Reading a minibinder's interface with a YolD-like protein

The target is a YolD-like family protein from Clostridia, or possibly one domain of it.

Target sequence: MSIQNRAKIFAPCATLKGYEKAIEAKQRIVVDKIELSEETKEFLDMQLNKINNLLLQKKHPIITVVYFQGDNKNIDEKGEYIQFTGMVAKLNVVSRIIQIVEKRIFFDDIYAITGEEIEL

Starting minibinder, 89 residues: QDEEEDLESFYDSFKYYYEKSKNPELKRILMYNFIALLIDAVEDDEVSAEDILKFLEEFLSEVSFADFDDEIYDLFKKFMEKLEKKMLQ

A model of the two together, with the target as the first chain:
């Protein structure tokens, strides 16, 4: 049974007409990676720091993350956004990876994070 | 050793959220999360089957099979099959 119950395709601020047409044709919807503003990057860094502090206290917060999953990690302009909810297992500030349950996500691919334990 | 501490702290967080939540959908997500983590642990050669069995027993003491939907049950069956193979090694 499918990853779809725990991970969902996310369509951030894109034109809905393209998504609706692709869904009707059963085509994979791929989009360009969205460049985040400096304010958004700073906000995400604060959230990641708060998550890291919770993990240092042996607390594994449940969060919802939206992240970019591309076809090529080097210079990947095409991919899809995934929404996934789960408890944070690990966070490595050196490699800049967060692991949510079994999923390993680069910080630079994160679009948004939400969760009660990391609210401002 | 370190992996056991990771499983223990993860289980403690699972239990905290599971007991605190009044939202059935969140409880279902939490059960799915923990079983998925157990599968990840089974596939890790550095985690012993004995450690996994410990946390399986704690998980089953916290949840009821009556609360498993078909997807969770299928995932749990997959976990048990992988665990059995690991114990034969």
């Amino acid at each position: 049974m499918s990853i779809q119950n725990r991970a969902k395709i996310f369509a951030p601020c894109a034109t809905l007409k393209g998504y609706e047409k692709a869904i009707e044709a059963k085509q994979r919807i791929v989009v360009d990676k969205i460049e985040l503003s400096e304010e958004t990057k700073e906000f995400l860094d604060m959230q990641l720091n708060k998550i890291n502090n919770l993990l240092l206290q042996k607390k594994h917060p449940i969060i919802t993350v939206v992240y970019f999953q591309g076809d090529n990690k080097n210079i990947d302009e095409k991919g899809e956004y995934i929404q996934f909810t789960g408890m944070v297992a690990k966070l490595n500030v050196v490699s800049r990876i967060i692991q949510i349950v079994e999923k390993r996500i680069f910080f630079d691919d994160i679009y948004a994070i939400t969760g009660e334990e990391i609210e401002l | 050793q370190d992996e056991e501490e990771d499983l223990e702290s993860f289980y403690d967080s699972f239990k905290y959220y599971y007991e605190k939540s009044k939202n059935p959908e969140l409880k279902r997500i939490l059960m799915y999360n923990f079983i998925a983590l157990l599968i990840d642990a089974v596939e890790d050669d550095e985690v012993s089957a004995e450690d996994i069995l410990k946390f399986l027993e704690e998980f089953l003491s916290e949840v009821s099979f009556a609360d498993f939907d078909d997807e969770i049950y299928d995932l749990f069956k997959k976990f048990m099959e992988k665990l059995e193979k690991k114990m034969l090694q």

The site combines strand residues of the target, including Ile62, Thr85, Met87, Ala89 and Lys90, with loop residues such as Lys58, His60, Val101 and Glu117. The binder meets it with its first two helices. All structures and outcomes here are model predictions, and experiments might show otherwise. Each candidate is made by mutating the best binder so far, called the template, and is compared with it.

Could aspartate in place of Ser13 give the binder a tighter hold on the target? No, the predicted hold is far looser. Ser13, in the first helix, packs against the target's His60 and hydrogen bonds to its backbone. With aspartate, no reliable bound arrangement emerges. A larger, charged group probably fits poorly so close to the backbone, and the starting design remains the template.

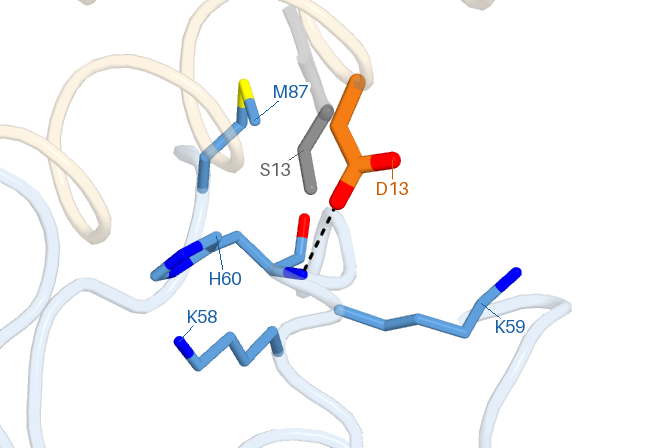
Aspartate in place of Ser13 near the target's Lys58, Lys59, His60 and Met87, with the old side chain gray, the new one orange and target residues blue. In every panel, a dashed line is a polar contact in that particular model; the text follows the consensus of the predictions, so the two can differ.

Is leucine in place of Asp6, together with arginine in place of Glu19, likely to be harmful to binding? No, the pair is predicted to be beneficial. Both sit in the first helix. Asp6 only grazes the target's His60 and Lys90, whereas leucine packs against Ala89 and Lys90. Position 19 has no lasting target contact in either form. The binder's Glu3 also gains a salt bridge to Lys90, while its Ser9 stops packing on Lys58. Leucine's nonpolar contact is a plausible cause, though neither mutation is tested alone. Both enter the template.

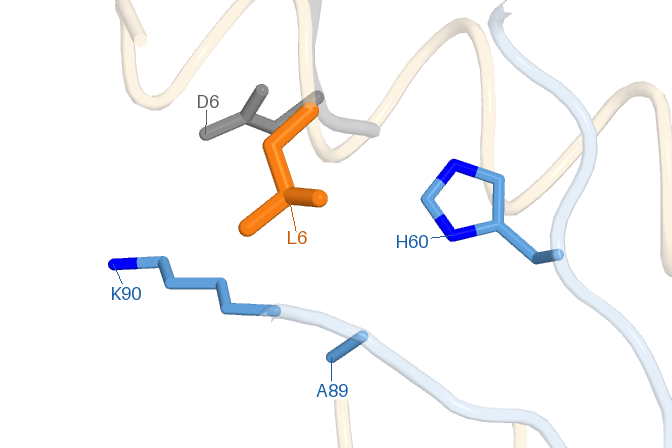
Leucine in place of Asp6, with the target's His60, Ala89 and Lys90.

Say what arginine in place of Leu6, with aspartate in place of Tyr17, does to the interaction with the target. It greatly loosens the predicted interaction, leaving the binder's position uncertain. In the template, Leu6 rests on the target's Ala89 and Lys90, while Tyr17, further along the first helix, packs on Ile62 and hydrogen bonds to Glu117. Each mutation brings a charge near a like charge on the target, so either could be responsible. Neither is kept.

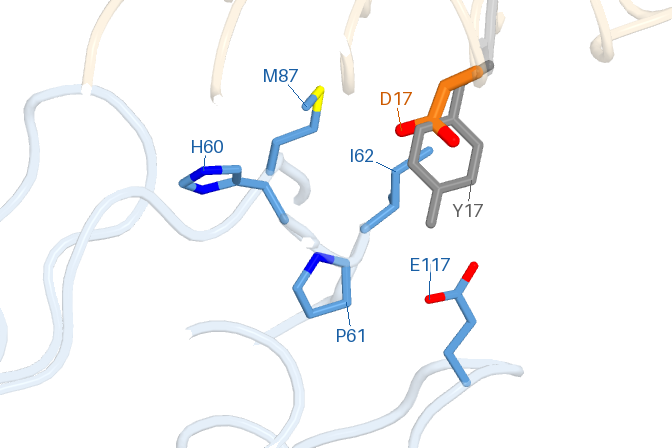
Aspartate in place of Tyr17, laid onto the template's pose, with the target's His60, Pro61, Ile62, Met87 and Glu117.

Could methionine in place of Ile29 give the binder a tighter hold? Yes, the modelled hold is tighter. Ile29, in the second helix, only brushes the target's Thr85, but methionine packs on both Thr85 and Ile62. Its longer, flexible side chain seems better able to reach these strands. The binder's Leu30 gives up its packing on Ile62, and Ser9 regains its contact with the target's Lys58. Met29 joins the template.

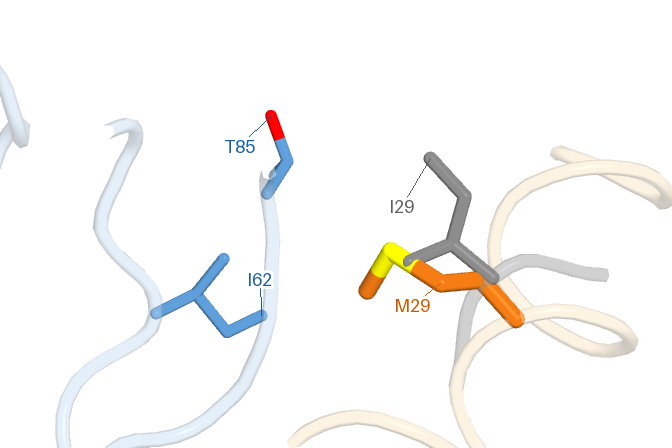
Methionine in place of Ile29, with the target's Ile62 and Thr85.

Is tyrosine in place of Glu3, with lysine in place of Leu6, likely to be harmful to binding? Yes, it is predicted to be very harmful. Glu3's salt bridge to the target's Lys90 gives way to a glancing tyrosine contact. Leu6's packing on Lys90 goes too, with the new lysine only skimming His60, and the binder's Phe14 loses its packing on Met87. Removing an acid and adding a base beside Lys90 looks unfavorable, although the two effects cannot be separated. The template stays.

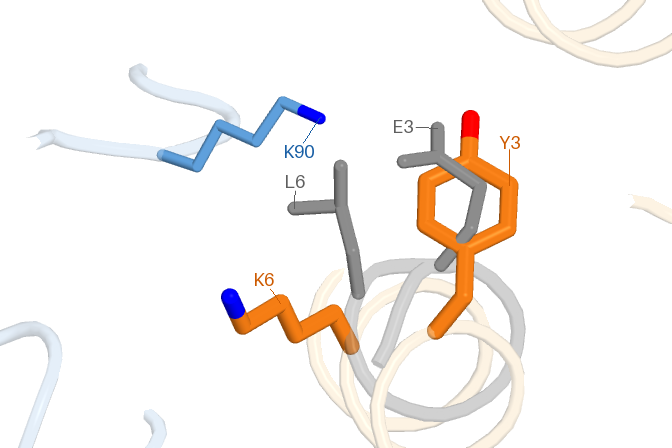
Lysine in place of Leu6 and tyrosine in place of Glu3 near the target's Lys90, with the old binder laid onto the new pose.

What does leucine in place of Asn33 do to the interaction? The predicted interaction becomes much looser, with no dependable binding mode. Asn33, in the second helix, hydrogen bonds to the backbone of the target's Met87 and packs on Val101. Leucine is similar in size but cannot make that bond, and may leave a polar strand edge covered without a partner. Asn33 is retained.

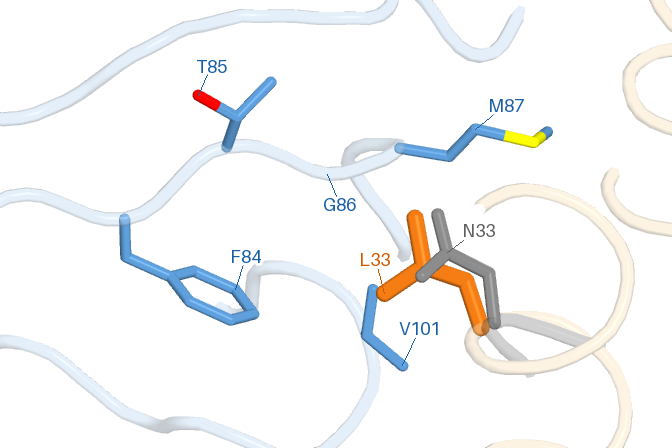
Leucine in place of Asn33, laid onto the template's pose, with the target's Phe84, Thr85, Gly86, Met87 and Val101.

Could isoleucine in place of Leu26, with tyrosine in place of Asn33, tighten the hold? No, the computed hold is far looser, and the binder cannot be placed with confidence. Leu26, in the second helix, makes only faint contact with the target's Ile62. Tyrosine replaces the compact amide that meets the target's Met87 backbone and Val101 with a bulky ring. Given the leucine result, position 33 is the likelier cause, but Ile26 may contribute. Both are discarded.

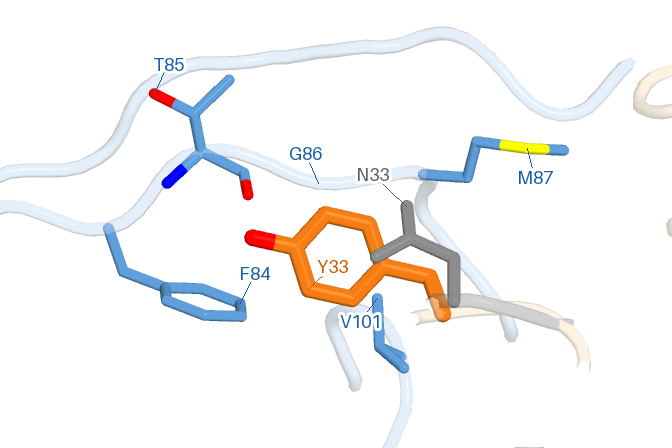
Tyrosine in place of Asn33, laid onto the template's pose, with the target's Phe84, Thr85, Gly86, Met87 and Val101.

Is serine in place of Phe10, with isoleucine in place of Ala36, likely to harm binding? Yes, severe harm is predicted, and no convincing complex results. Phe10 extends from the first helix across the target's His60, Met87 and Ala89, a surface serine is too small to cover. Ala36, in the second helix, lightly touches the target's Val101 and Glu102, where isoleucine might be crowded. Either change could account for the loss, and the template keeps its own residues.

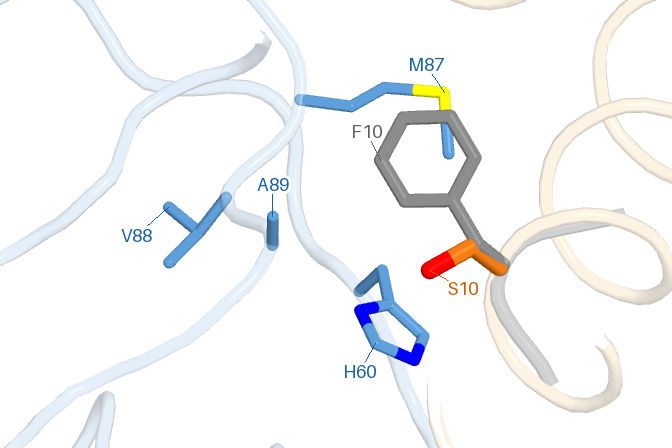
Serine in place of Phe10, laid onto the template's pose, with the target's His60, Met87, Val88 and Ala89.

Say what histidine in place of Ser13 does to the interaction. It sharply loosens the modelled interaction, again without a trustworthy pose. Histidine can form hydrogen bonds, but its ring probably cannot fit where serine meets the backbone of the target's His60. Together with the aspartate result, this suggests a tight space suited to a small hydroxyl side chain. Ser13 stays.

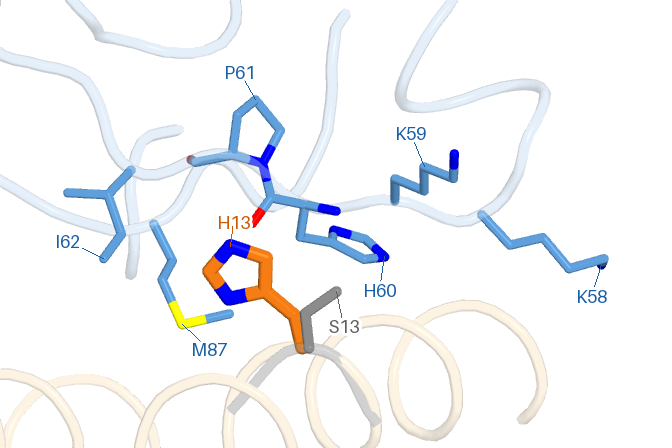
Histidine in place of Ser13, laid onto the template's pose, with the target's Lys58 through Ile62 and Met87.

Could valine in place of Glu3, with aspartate in place of Tyr17, give a tighter hold? No, a far looser hold is predicted, and the binding geometry is unresolved. Valine cannot reproduce Glu3's salt bridge to the target's Lys90. Aspartate lacks Tyr17's reach toward Ile62 and may repel the target's Glu117. Both candidates carrying Asp17 fare badly, but each also alters a contact with Lys90, so the blame remains uncertain. Neither mutation is carried forward.

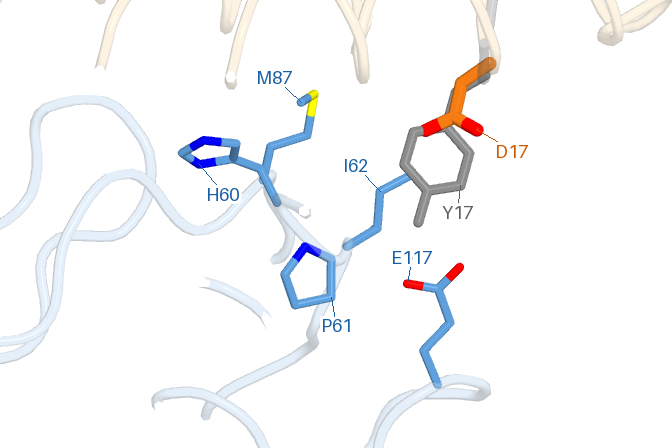
Aspartate in place of Tyr17, laid onto the template's pose, with the target's His60, Pro61, Ile62, Met87 and Glu117.

Is asparagine in place of Ser9 likely to be harmful to binding? Yes, the predicted harm is large. Ser9, in the first helix, packs on the target's Lys58 and hydrogen bonds to His60. Asparagine keeps the packing but loses the bond. Although both side chains are polar, the longer amide apparently misses the geometry that the hydroxyl achieves. Ser9 remains.

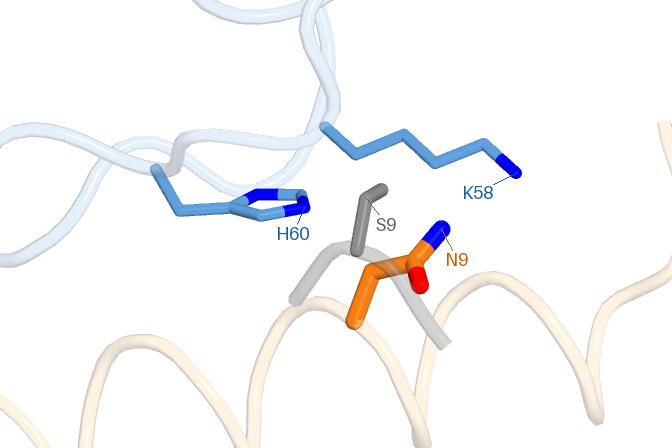
Asparagine in place of Ser9, with the target's Lys58 and His60.

What does phenylalanine in place of Leu37 do to the interaction? It tightens the predicted interaction considerably. From the second helix, Leu37 hardly reaches the target's Ala89, Gln99 and Val101, whereas phenylalanine packs against Ala89 and Val101. The larger ring likely fills space that leucine leaves open over this nonpolar patch. The binder's Tyr17 also gains packing on the target's Met87, although Asn33 loses its hydrogen bond to that residue's backbone. Phe37 becomes part of the template.

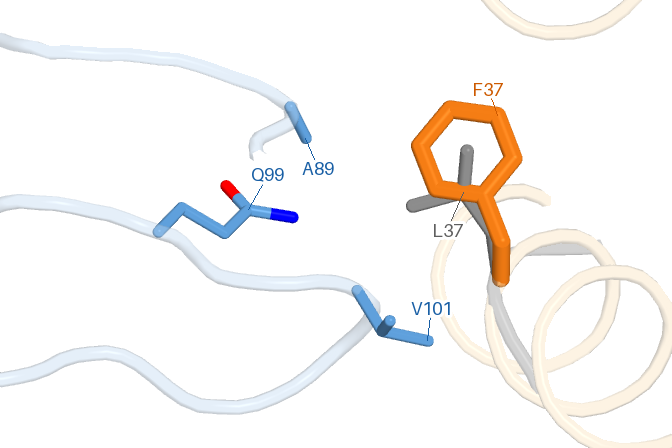
Phenylalanine in place of Leu37 near the target's Ala89, Gln99 and Val101, with the old binder laid onto the new pose.

Could lysine in place of Tyr17 give a tighter hold? No, the predicted hold stays similar. Lysine packs on the target's Ile62 and Met87, as tyrosine does, and turns the hydrogen bond with Glu117 into a salt bridge. The binder's Phe10 gains a backbone hydrogen bond with the target's His60, and Asn33 recovers its bond to Met87. A long carbon chain with a positive tip appears to substitute adequately for the ring and hydroxyl. With no clear gain, Tyr17 stays.

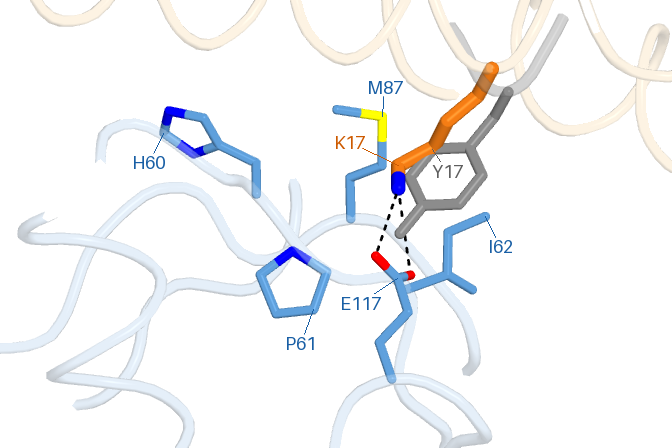
Lysine in place of Tyr17, with the target's His60, Pro61, Ile62, Met87 and Glu117.

Is aspartate in place of Asn23 likely to harm binding? No, it is expected to be neutral. This loop position makes no persistent target contact with either side chain, which probably explains why the added charge matters little. The template is unchanged.

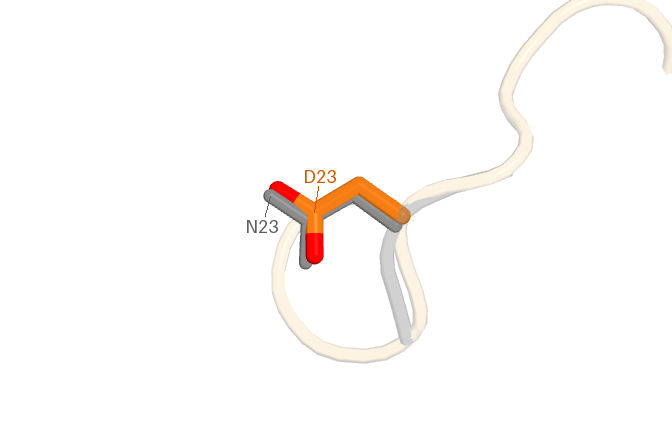
Aspartate in place of Asn23, with no target residue close enough to draw.

Say what proline in place of Gln1, with arginine in place of Ile39, does to the interaction. Nothing notable is predicted; the interaction holds. Position 1, at the chain's tip, has no stable target contact before or after. Ile39, in the second helix, has none either, and arginine only grazes the target's Glu102. The opposite charges form no salt bridge, and neither mutation is adopted.

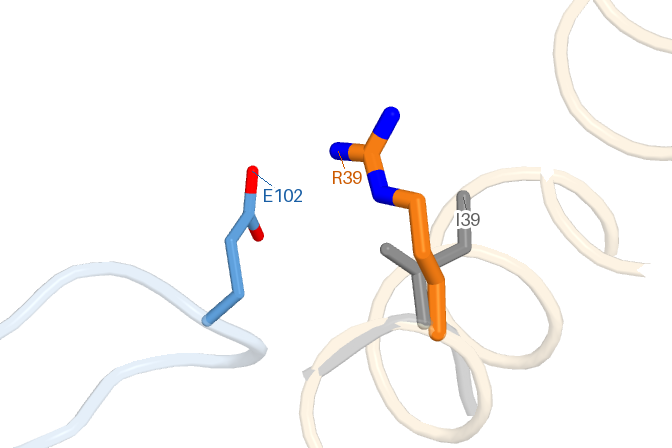
Arginine in place of Ile39, with the target's Glu102.

Could tyrosine in place of Phe65 tighten the hold? No, the modelled hold is much the same. Neither ring engages the target consistently from this loop, so the added hydroxyl has no evident partner there. The binder's Tyr17 loses its packing on the target's Met87 without apparent cost. Phe65 is kept.

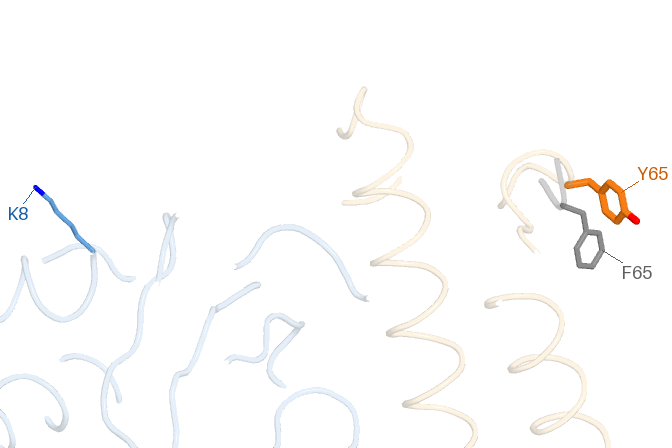
Tyrosine in place of Phe65, with the target's Lys8.

Is leucine in place of Phe68 likely to harm binding? No, the prediction is neutral. This loop position also lacks lasting target contact in both forms. Elsewhere, the binder's Asn33 regains its hydrogen bond to the target's Met87 backbone while Tyr17 stops packing on Met87, suggesting that these contacts come and go easily. The template keeps Phe68.

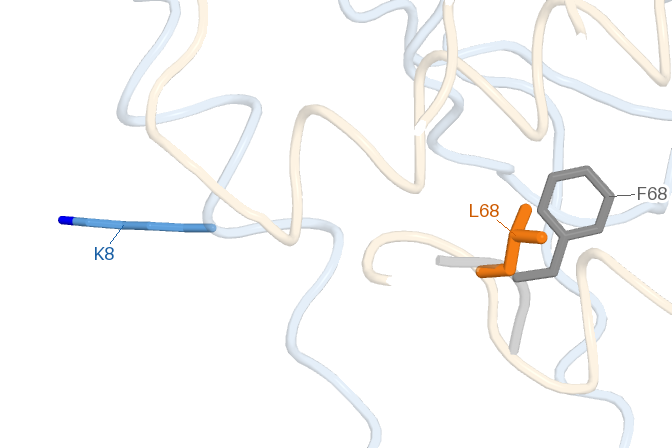
Leucine in place of Phe68, with the target's Lys8.

What does leucine in place of Asp74 do to the interaction? The computed interaction holds without notable change. Neither residue makes sustained target contact from the fourth helix, so the added nonpolar surface seems to have nothing to grip. The mutation is not kept.

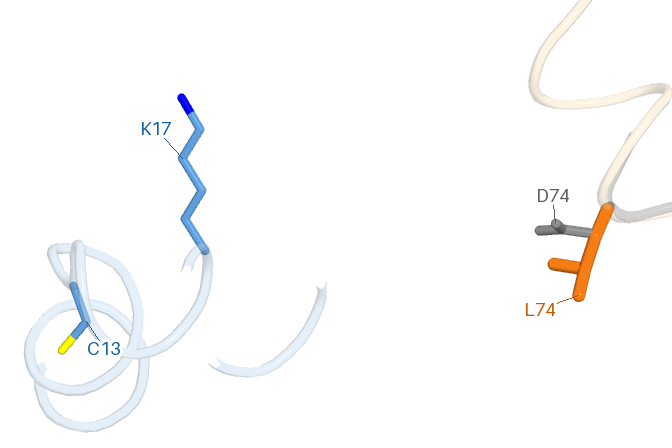
Leucine in place of Asp74, with the target's Cys13 and Lys17.

The best design overall carries Leu6, Arg19, Met29 and Phe37. It is predicted to bind far better than the starting design, with a confidently modelled interface.

Final sequence: QDEEELLESFYDSFKYYYRKSKNPELKRMLMYNFIAFLIDAVEDDEVSAEDILKFLEEFLSEVSFADFDDEIYDLFKKFMEKLEKKMLQ

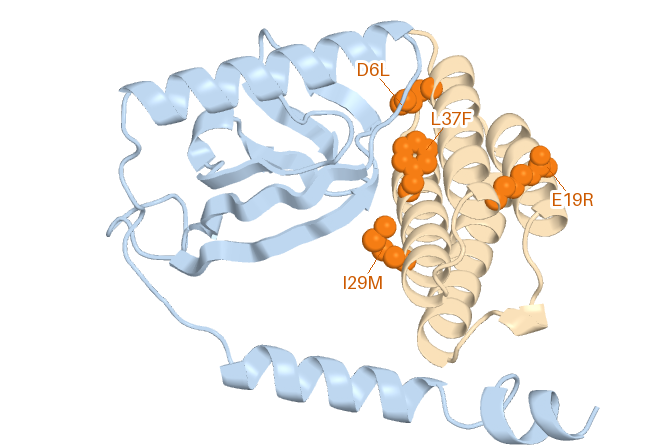
The whole final complex, with the target pale blue, the binder pale orange and the side chains that differ from the start as orange spheres.

The predictions favor a binder that covers the target's nonpolar strand surface with side chains large enough to reach it. Phe10, Phe14 and Leu30 gather around the target's Met87, Met29 reaches Ile62 and Thr85, and Phe37 covers Ala89 and Val101. The clearest gains come from enlarging nonpolar residues that previously fell just short, at positions 29 and 37.

Near the target's backbone and His60, the predictions favor small polar residues: serine at binder positions 9 and 13, and asparagine at 33, even though its hydrogen bond is intermittent. Around the rim, they favor complementary partners. Glu3 and Leu6 meet the target's Lys90, and either tyrosine or lysine at 17 spans Ile62 and Glu117. In the final model, the binder's Asp40 also hydrogen bonds to the target's Gln99, packs on Glu102 and forms a salt bridge with Arg104, though no candidate tests its importance.

The changes to avoid are larger side chains at 9 and 13 and leucine at 33. On the weaker evidence of paired mutations, the predictions also disfavor tyrosine at 33, a positive charge at 6, aspartate at 17, and losing Glu3 or the ring at 10. The mutations tried on their own away from the interface leave predicted binding about where it was.